# Mutating a nanobody against the CRISPR protein Cmr5

Target, the type III-B/RAMP module-associated protein Cmr5 from Bacillota: MKQVCEKENNKTKTEYRALVRSLPSMIQTNGFAAVIAFLYAKRLKNTPHQKVYQTIFDWLKQQGILNSSDKEFIEAVTKQNRDGYKRMTWETMSLLDWLKRFAEGMIEVEPIKRQEAE

Starting binder, a 122-residue nanobody: QLQLVESGGGLVQPGGSLRLSCEASGFTGSLIIMGWYRQAPGKQRELVAFIAVADLIEYADSVKGRFTISRDNAKNTVYLQMNSLRPEDTAIYYCATVIRSPGPGGTARLYWGKGTPVTVSS

Structure prediction before any mutation:
């Protein structure tokens, strides 16, 4: 059991990083709703697609763009007007950018003036 | 006024354990990411681990299986349990957070703690 869980976790993390890197381009090319539908179609249990799908959903609810009582992300997306759709897209792009930067260590090097070193 | 307070660093023998904590206070808005970076002398700052919204967790390959990140949302605190420490883990460990300001049009910003030194030495 432990070995199977570790193998599954390693595969999931590798696919997660690849997914997070590819999603911004997919959103720009195919649109936000198409990408959410893509994640939905692949959201099997214990997959990075499910994790990312849920992460975006929870984030958009926390920001008040989606209703906190919404149960189904794909349905909530279809209820949005044009402005809500633009907000979902922008917020999601911002979230994915920070996830990518953190995972890749491409966070801007902080000036050491906070630590007075250099 | 945001404050990030790190604690738990120190001197420890190889194979030992330390638990780092970082408490975020004095902010409004939403925490997107809380995590840990480290910087050894003469090296670039590198990711150790982070936890993001919906408990999305990542570890650097070098610490997998030895370090565990967790958080307490009620305290806005992230923890890093470091087990089986090696001399190569010697570094200053920095808390890093990404916080989105509240409301429509809010922006996300990166904030760093002052760092807490960890020395693993026999």
């Amino acid at each position: 059991m432990k070995q199977v869980c570790e193998k599954e976790n390693n595969k999931t993390k590798t696919e997660y990083r690849a997914l997070v890197r590819s999603l911004p381009s997919m959103i720009q090319t195919n649109g936000f709703a198409a990408v959410i539908a893509f994640l939905y179609a692949k959201r099997l249990k214990n997959t990075p697609h499910q994790k990312v799908y849920q992460t975006i959903f929870d984030w958009l609810k926390q920001q008040g763009i989606l209703n906190s009582s919404d149960k189904e992300f794909i349905e909530a997306v279809t209820k949005q007007n044009r402005d809500g759709y633009k907000r979902m897209t922008w917020e999601t792009m911002s979230l994915l950018d920070w996830l990518k930067r953190f995972a890749e260590g491409m966070i801007e090097v902080e000036p050491i003036k906070r630590q007075e070193a250099e | 006024q945001l404050q990030l307070v790190e604690s738990g660093g120190g001197l420890v023998q190889p194979g030992g354990s330390l638990r780092l904590s970082c408490e975020a206070s004095g902010f409004t808005g939403s925490l997107i990411i809380m995590g840990w970076y480290r910087q050894a002398p003469g090296k670039q700052r590198e990711l150790v681990a982070f936890i993001a919204v919906a408990d999305l967790i990542e570890y650097a390959d070098s610490v997998k299986g030895r370090f565990t990140i967790s958080r307490d949302n009620a305290k806005n605190t992230v923890y890093l349990q470091m087990n089986s420490l090696r001399p190569e883990d010697t570094a200053i460990y920095y808390c890093a957070t990404v916080i989105r300001s509240p409301g429509p049009g809010g922006t996300a910003r990166l904030y760093w703690g002052k760092g807490t030194p960890v020395t693993v030495s026999s």

The site is largely helical. Target Trp59, Trp98, Phe102 and Ile107 form a hydrophobic surface, with target Tyr16, Lys51, Thr55, Gln63 and Glu91 offering polar partners. The nanobody covers it with all three CDR loops and part of its framework. Numbering is sequential along each chain and follows no antibody scheme.

All structures and binding effects here are computed, not measured, and may be mistaken. Each step mutates the incumbent, the best binder so far.

## Step 1: histidine in place of Arg100

Binder Arg100, in CDR3, lies against target Trp59, hydrogen-bonds to target Gln63 and forms a salt bridge with target Glu91. According to the structural model, histidine here decreases binding. It keeps the first two contacts but offers target Glu91 only a hydrogen bond, so the charge pair probably matters. Arginine stays.

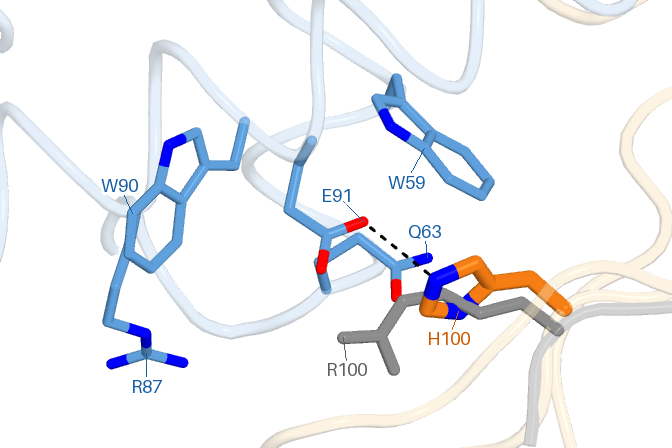
Histidine (orange) in place of binder Arg100 (gray), with target residues in blue, including Trp59, Gln63 and Glu91. These views use one predicted model apiece and draw its polar contacts as dashes; the discussion ignores those that don't recur across predictions.

## Step 2: tyrosine in place of Glu58, glutamate in place of Pro104, phenylalanine in place of Leu110

Binder Glu58, in CDR2, touches target Tyr16 and pairs with target Arg17. In CDR3, Pro104 grazes target Arg87, and Leu110 nestles against target Trp98, Phe102 and Ile107. Relative to the incumbent, predicted binding deteriorates sharply. No reliable pose emerges, so neither a lost contact nor a single mutation can be blamed. None is kept.

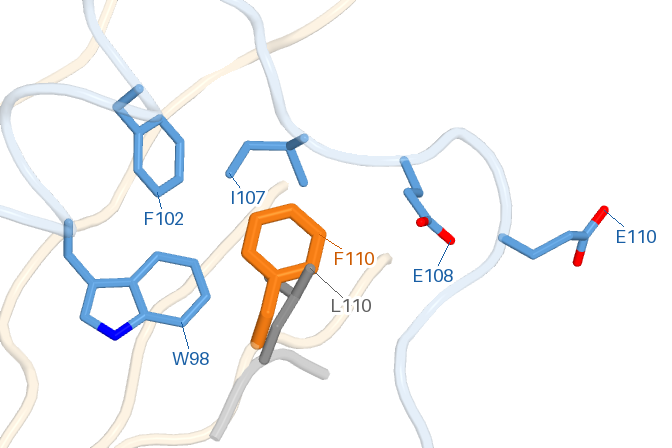
Phenylalanine in place of binder Leu110, with target Trp98, Phe102 and Ile107.

## Step 3: methionine in place of Ile32

Binder Ile32, in CDR1, contacts only target Trp59. With methionine here, the binder is expected to bind far better. The new residue keeps that contact and adds target Leu95 and Trp98. Its longer, flexible chain apparently reaches hydrophobic surface that branched isoleucine cannot. This variant becomes the incumbent.

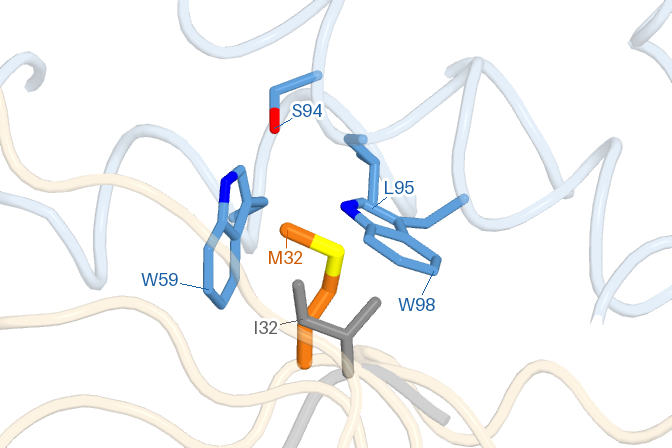
Methionine in place of binder Ile32, with target Trp59, Leu95 and Trp98.

## Step 4: phenylalanine in place of Leu31 and of Tyr59, glutamate in place of Leu110

Binder Leu31, in CDR1, brushes target Trp59, and binder Tyr59, in CDR2, makes a backbone hydrogen bond to target Lys13. Binder Leu110 meets target Trp98, Phe102 and Ile107. After these mutations, the binder shows a predicted loss in affinity.

Both phenylalanines make only glancing contact. Binder Glu110 retains just target Trp98, and framework Tyr37 and Trp112 also lose target Ile107. A charge on this hydrophobic patch is a plausible cause, though it is not tested alone. The incumbent stands.

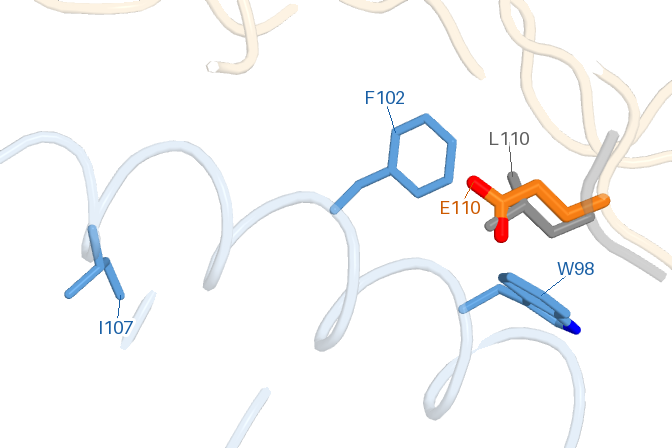
Glutamate in place of binder Leu110, with target Trp98, Phe102 and Ile107.

## Step 5: phenylalanine in place of Ser30

Binder Ser30, in CDR1, rests on target Trp59 and hydrogen-bonds to target Gln63. The substitution greatly reduces predicted affinity. The complex cannot be modelled with confidence, but a bulky ring with no hydroxyl would likely crowd this spot and forfeit the bond. Serine stays.

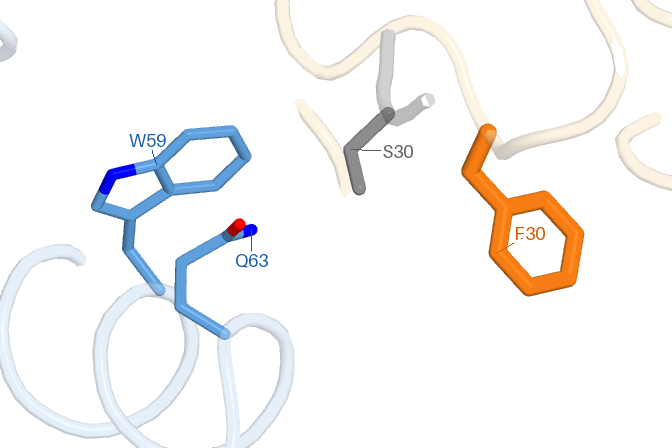
Phenylalanine in place of binder Ser30, laid onto the earlier pose beside target Trp59 and Gln63.

## Step 6: histidine in place of Val53

Binder Val53, in CDR2, sits against target Thr55 and Trp59. According to the model, histidine here decreases binding severely. There is no dependable pose to inspect; perhaps the larger, polar ring does not fit. Valine stays.

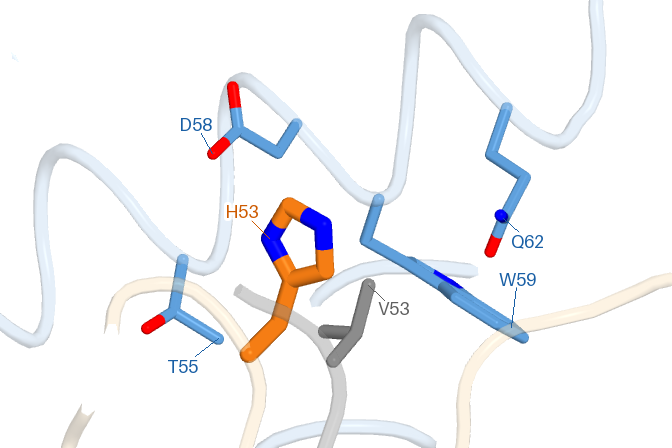
Histidine in place of binder Val53, with target Thr55, Asp58 and Trp59.

## Step 7: tryptophan in place of Leu31

Binder Leu31 only skims target Trp59. Relative to the incumbent, predicted binding is essentially unchanged. Tryptophan merely grazes target Trp59 and Gln62, which suggests that its extra surface goes unused. It is not carried forward.

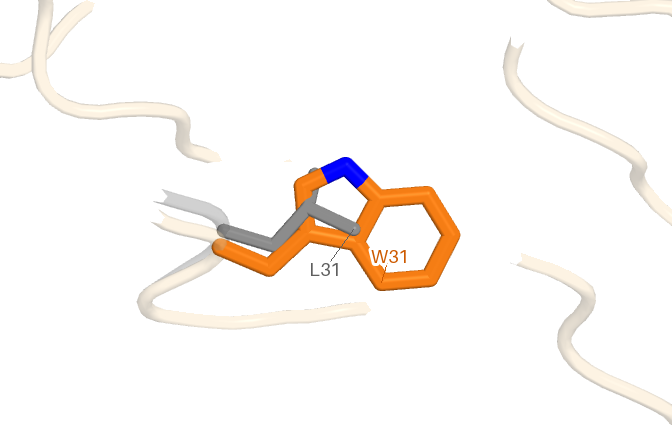
Tryptophan in place of binder Leu31, with no target residue close enough to draw.

## Step 8: methionine in place of Leu31, aspartate in place of Leu56, threonine in place of Leu110

Binder Leu31 brushes target Trp59, while binder Leu56, in CDR2, contacts target Tyr16, Lys51 and Leu99. Binder Leu110 covers target Trp98, Phe102 and Ile107. If these mutations are made, the binder is expected to bind worse.

Methionine remains peripheral. Aspartate hydrogen-bonds to target Tyr16 and Thr55 and forms a salt bridge with target Lys51. Threonine bonds to the backbone of target Glu108 but loses target Phe102. The lost hydrophobic packing may outweigh the new polar bonds, which must compete with water. The incumbent stands.

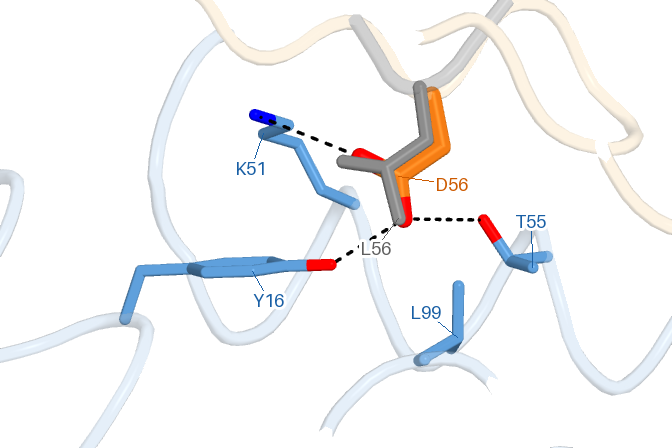
Aspartate in place of binder Leu56, with target Tyr16, Lys51 and Thr55.

## Step 9: proline in place of Ser30

Binder Ser30 touches target Trp59 and bonds to target Gln63. After this mutation, the binder shows a large computed loss in affinity. Proline still meets the tryptophan, but the hydrogen bond disappears and the pose shifts. The missing bond or proline's constrained backbone could be responsible. Serine stays.

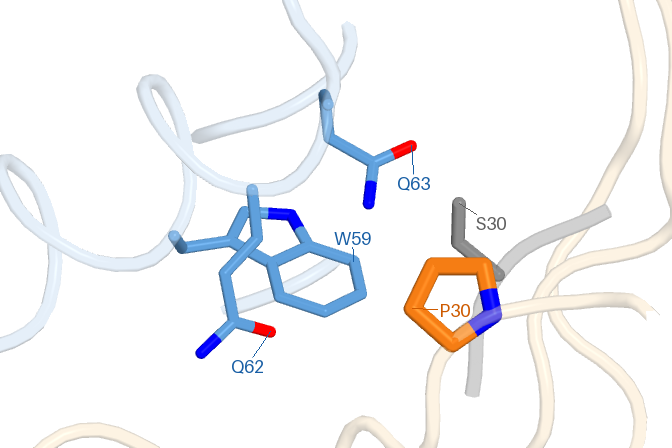
Proline in place of binder Ser30, with target Trp59, Gln62 and Gln63.

## Step 10: arginine in place of Ser30, glutamine in place of Leu56, lysine in place of Glu58

Binder Ser30 engages target Trp59 and Gln63, and binder Leu56 meets target Tyr16, Lys51 and Leu99. In this incumbent, binder Glu58 simply leans on target Tyr16. The combination strongly reduces predicted affinity.

Arginine trades the bond to target Gln63 for one to the backbone of target Gln62. Glutamine keeps only target Tyr16, now with a hydrogen bond. Lysine touches target Ala103 but brings its positive charge near target Arg17. Lost packing and repulsion may both contribute. None is kept.

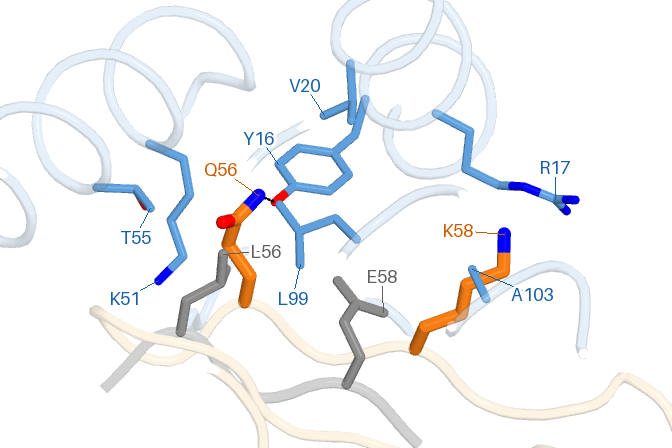
Glutamine in place of binder Leu56 and lysine in place of binder Glu58, with target Tyr16, Arg17, Lys51 and Ala103.

## Step 11: tryptophan in place of Tyr59

Binder Tyr59 hydrogen-bonds through its backbone to target Lys13. According to the model, tryptophan leaves binding about the same. The bond survives, the ring meets target Cys5, Glu6 and Lys13, and the pose shifts. The added contacts bring no evident benefit, and tyrosine stays.

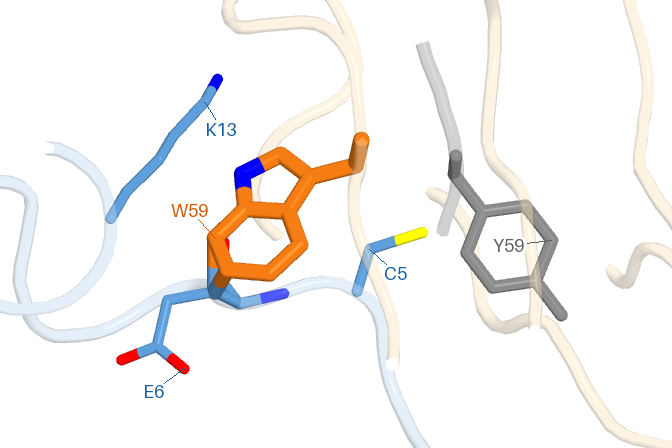
Tryptophan in place of binder Tyr59, with target Cys5, Glu6 and Lys13.

## Step 12: glutamine in place of Glu58

Binder Glu58 lies against target Tyr16. Relative to the incumbent, predicted binding improves. Glutamine keeps that contact. Elsewhere, target Thr55 packs with binder Leu56 instead of Val53, and binder Tyr37 loses its bond to the backbone of target Phe102. These changes do not clearly explain the gain, although a neutral amide may be easier to bury than an unpaired charge. Glutamine joins the incumbent.

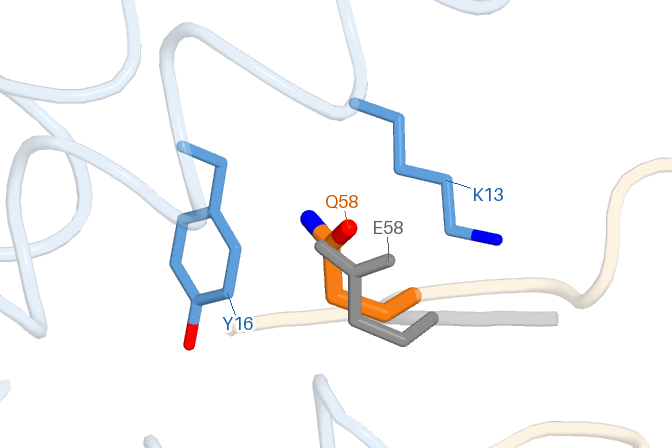
Glutamine in place of binder Glu58, with target Lys13 and Tyr16.

## Step 13: serine in place of Ala54, aspartate in place of Leu56, valine in place of Thr107

In CDR2, Ala54 touches target Gln54, Thr55 and Asp58, while Leu56 touches target Tyr16, Lys51, Thr55 and Leu99. Binder Thr107, in CDR3, has no lasting contact. With these mutations, the binder is expected to bind better.

Serine hydrogen-bonds to target Asp58. Aspartate gives up target Leu99 but bonds to target Tyr16 and lies against target Lys51 and Thr55. Valine finds no steady partner. Better polar matching in CDR2 is the likely reason, though no mutation is isolated. The same aspartate appeared in step 8, which hints that its companions caused that loss. All three are carried forward.

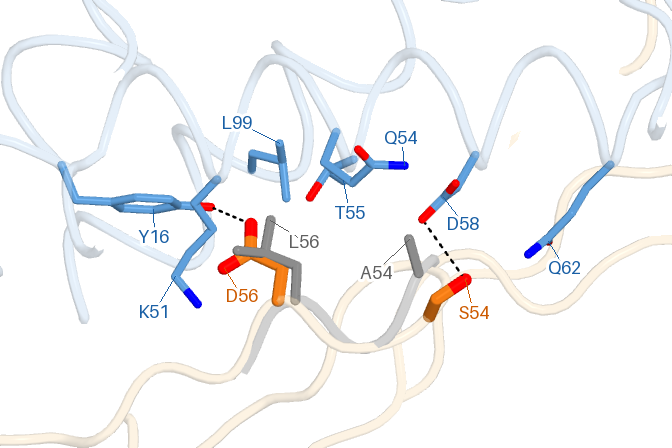
Aspartate in place of binder Leu56 and serine in place of binder Ala54, with target Tyr16, Lys51, Thr55 and Asp58.

## Step 14: arginine in place of Asp56

Binder Asp56 bonds to target Tyr16 and contacts target Lys51 and Thr55. After this mutation, the binder shows a steep predicted loss in affinity. No trustworthy pose results, but a long, positive side chain probably suits the space beside target Lys51 poorly. Aspartate stays.

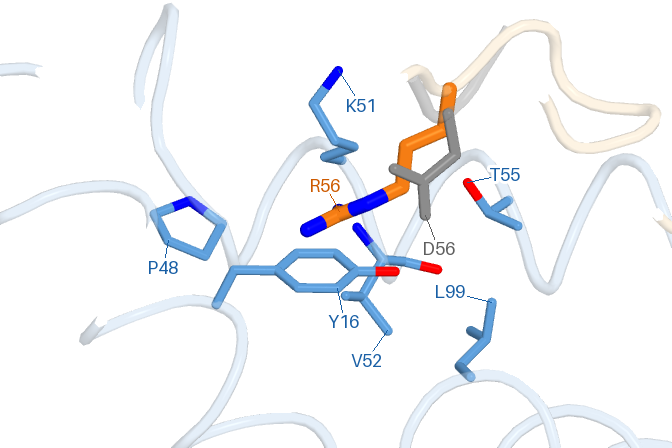
Arginine in place of binder Asp56, laid onto the earlier pose near target Tyr16, Lys51 and Thr55.

## Step 15: valine in place of Leu31

Binder Leu31 makes marginal contact with target Trp59. The substitution is roughly neutral for predicted affinity. Like tryptophan, valine only brushes target Trp59 and Gln62, so size seems to matter little here. Leucine stays.

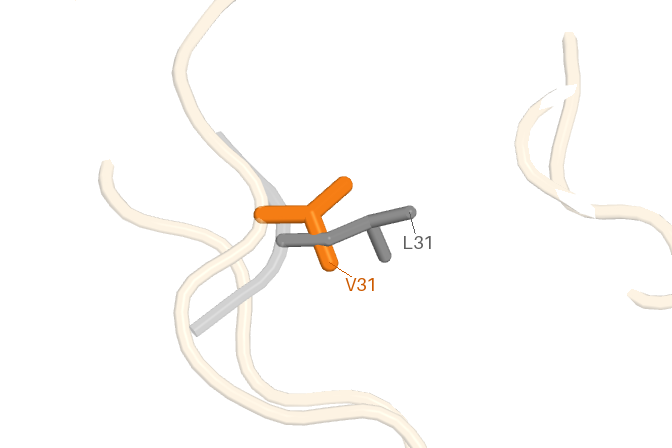
Valine in place of binder Leu31, with no target residue near enough to show.

## Step 16: arginine in place of Asp56, glutamate in place of Gln58, tyrosine in place of Arg100

Binder Asp56 and Gln58 both meet target Tyr16, and the aspartate also touches target Lys51 and Thr55. Binder Arg100 engages target Trp59, Gln63 and Glu91. According to the model, these mutations decrease binding greatly.

The nanobody adopts a different pose, with arginine paired to target Glu108, glutamate grazing target Arg101 and tyrosine on target Phe102. Earlier single mutations favor the incumbent's residue at each position, so the damage may be shared. None is kept.

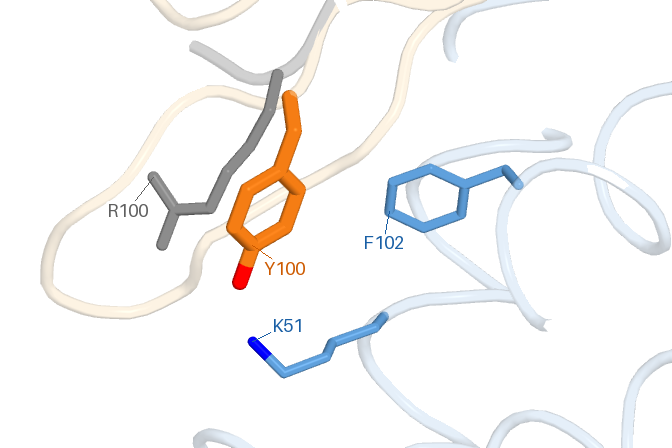
Tyrosine in place of binder Arg100, with the old binder laid onto the new pose and target Lys51 and Phe102 drawn.

## Step 17: tryptophan in place of Leu31, phenylalanine in place of Met32, lysine in place of Ser54

Binder Leu31 skims target Trp59, binder Met32 contacts target Trp59, Leu95 and Trp98, and binder Ser54 bonds to target Asp58. Relative to the incumbent, predicted binding deteriorates.

Tryptophan remains peripheral. Phenylalanine keeps methionine's partners and adds target Ser94, while lysine touches target Asp58 without a hydrogen bond. Since the tryptophan was neutral alone, the rigid phenylalanine or the lost bond is the likelier cause. The incumbent stands.

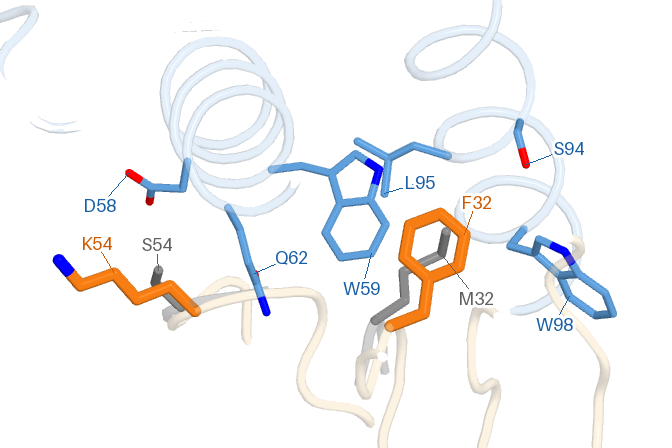
Phenylalanine in place of binder Met32 and lysine in place of binder Ser54, with target Asp58, Trp59, Leu95 and Trp98.

## What Cmr5 wants from a binder

The best design comes from step 13 and is predicted to bind far better than the start. It carries Met32, Ser54, Asp56, Gln58 and Val107.

Its sequence: QLQLVESGGGLVQPGGSLRLSCEASGFTGSLMIMGWYRQAPGKQRELVAFIAVSDDIQYADSVKGRFTISRDNAKNTVYLQMNSLRPEDTAIYYCATVIRSPGPGGVARLYWGKGTPVTVSS

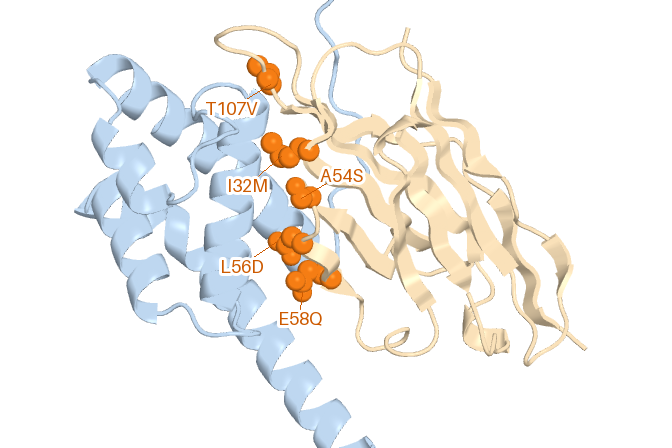
The whole final complex, with the target pale blue, the binder pale orange and side chains that differ from the start as orange spheres.

The predictions favor hydrophobic cover for target Trp59, Leu95, Trp98, Phe102 and Ile107. Flexible methionine at binder position 32 gives the clearest gain, and binder Ile33, Tyr37, Leu47, Phe50, Val53, Val98, Leu110 and Trp112 supply much of the remaining packing.

Around that core, they favor matched polar groups: binder Ser30 for target Gln63, binder Arg100 for target Glu91, and neutral binder Gln58 against target Tyr16. Binder Ser54 and Asp56, bonding to target Asp58 and Tyr16 respectively, are favored as part of a combination. Binder positions 31 and 59 tolerate the single mutations tried but gain nothing from them.

On the binder, the predictions argue against bulk or proline at 30, histidine at 53 or 100, and arginine at 56. Every variant that replaces Leu110 also fares worse, although always alongside other mutations, so leucine remains the best-supported choice there.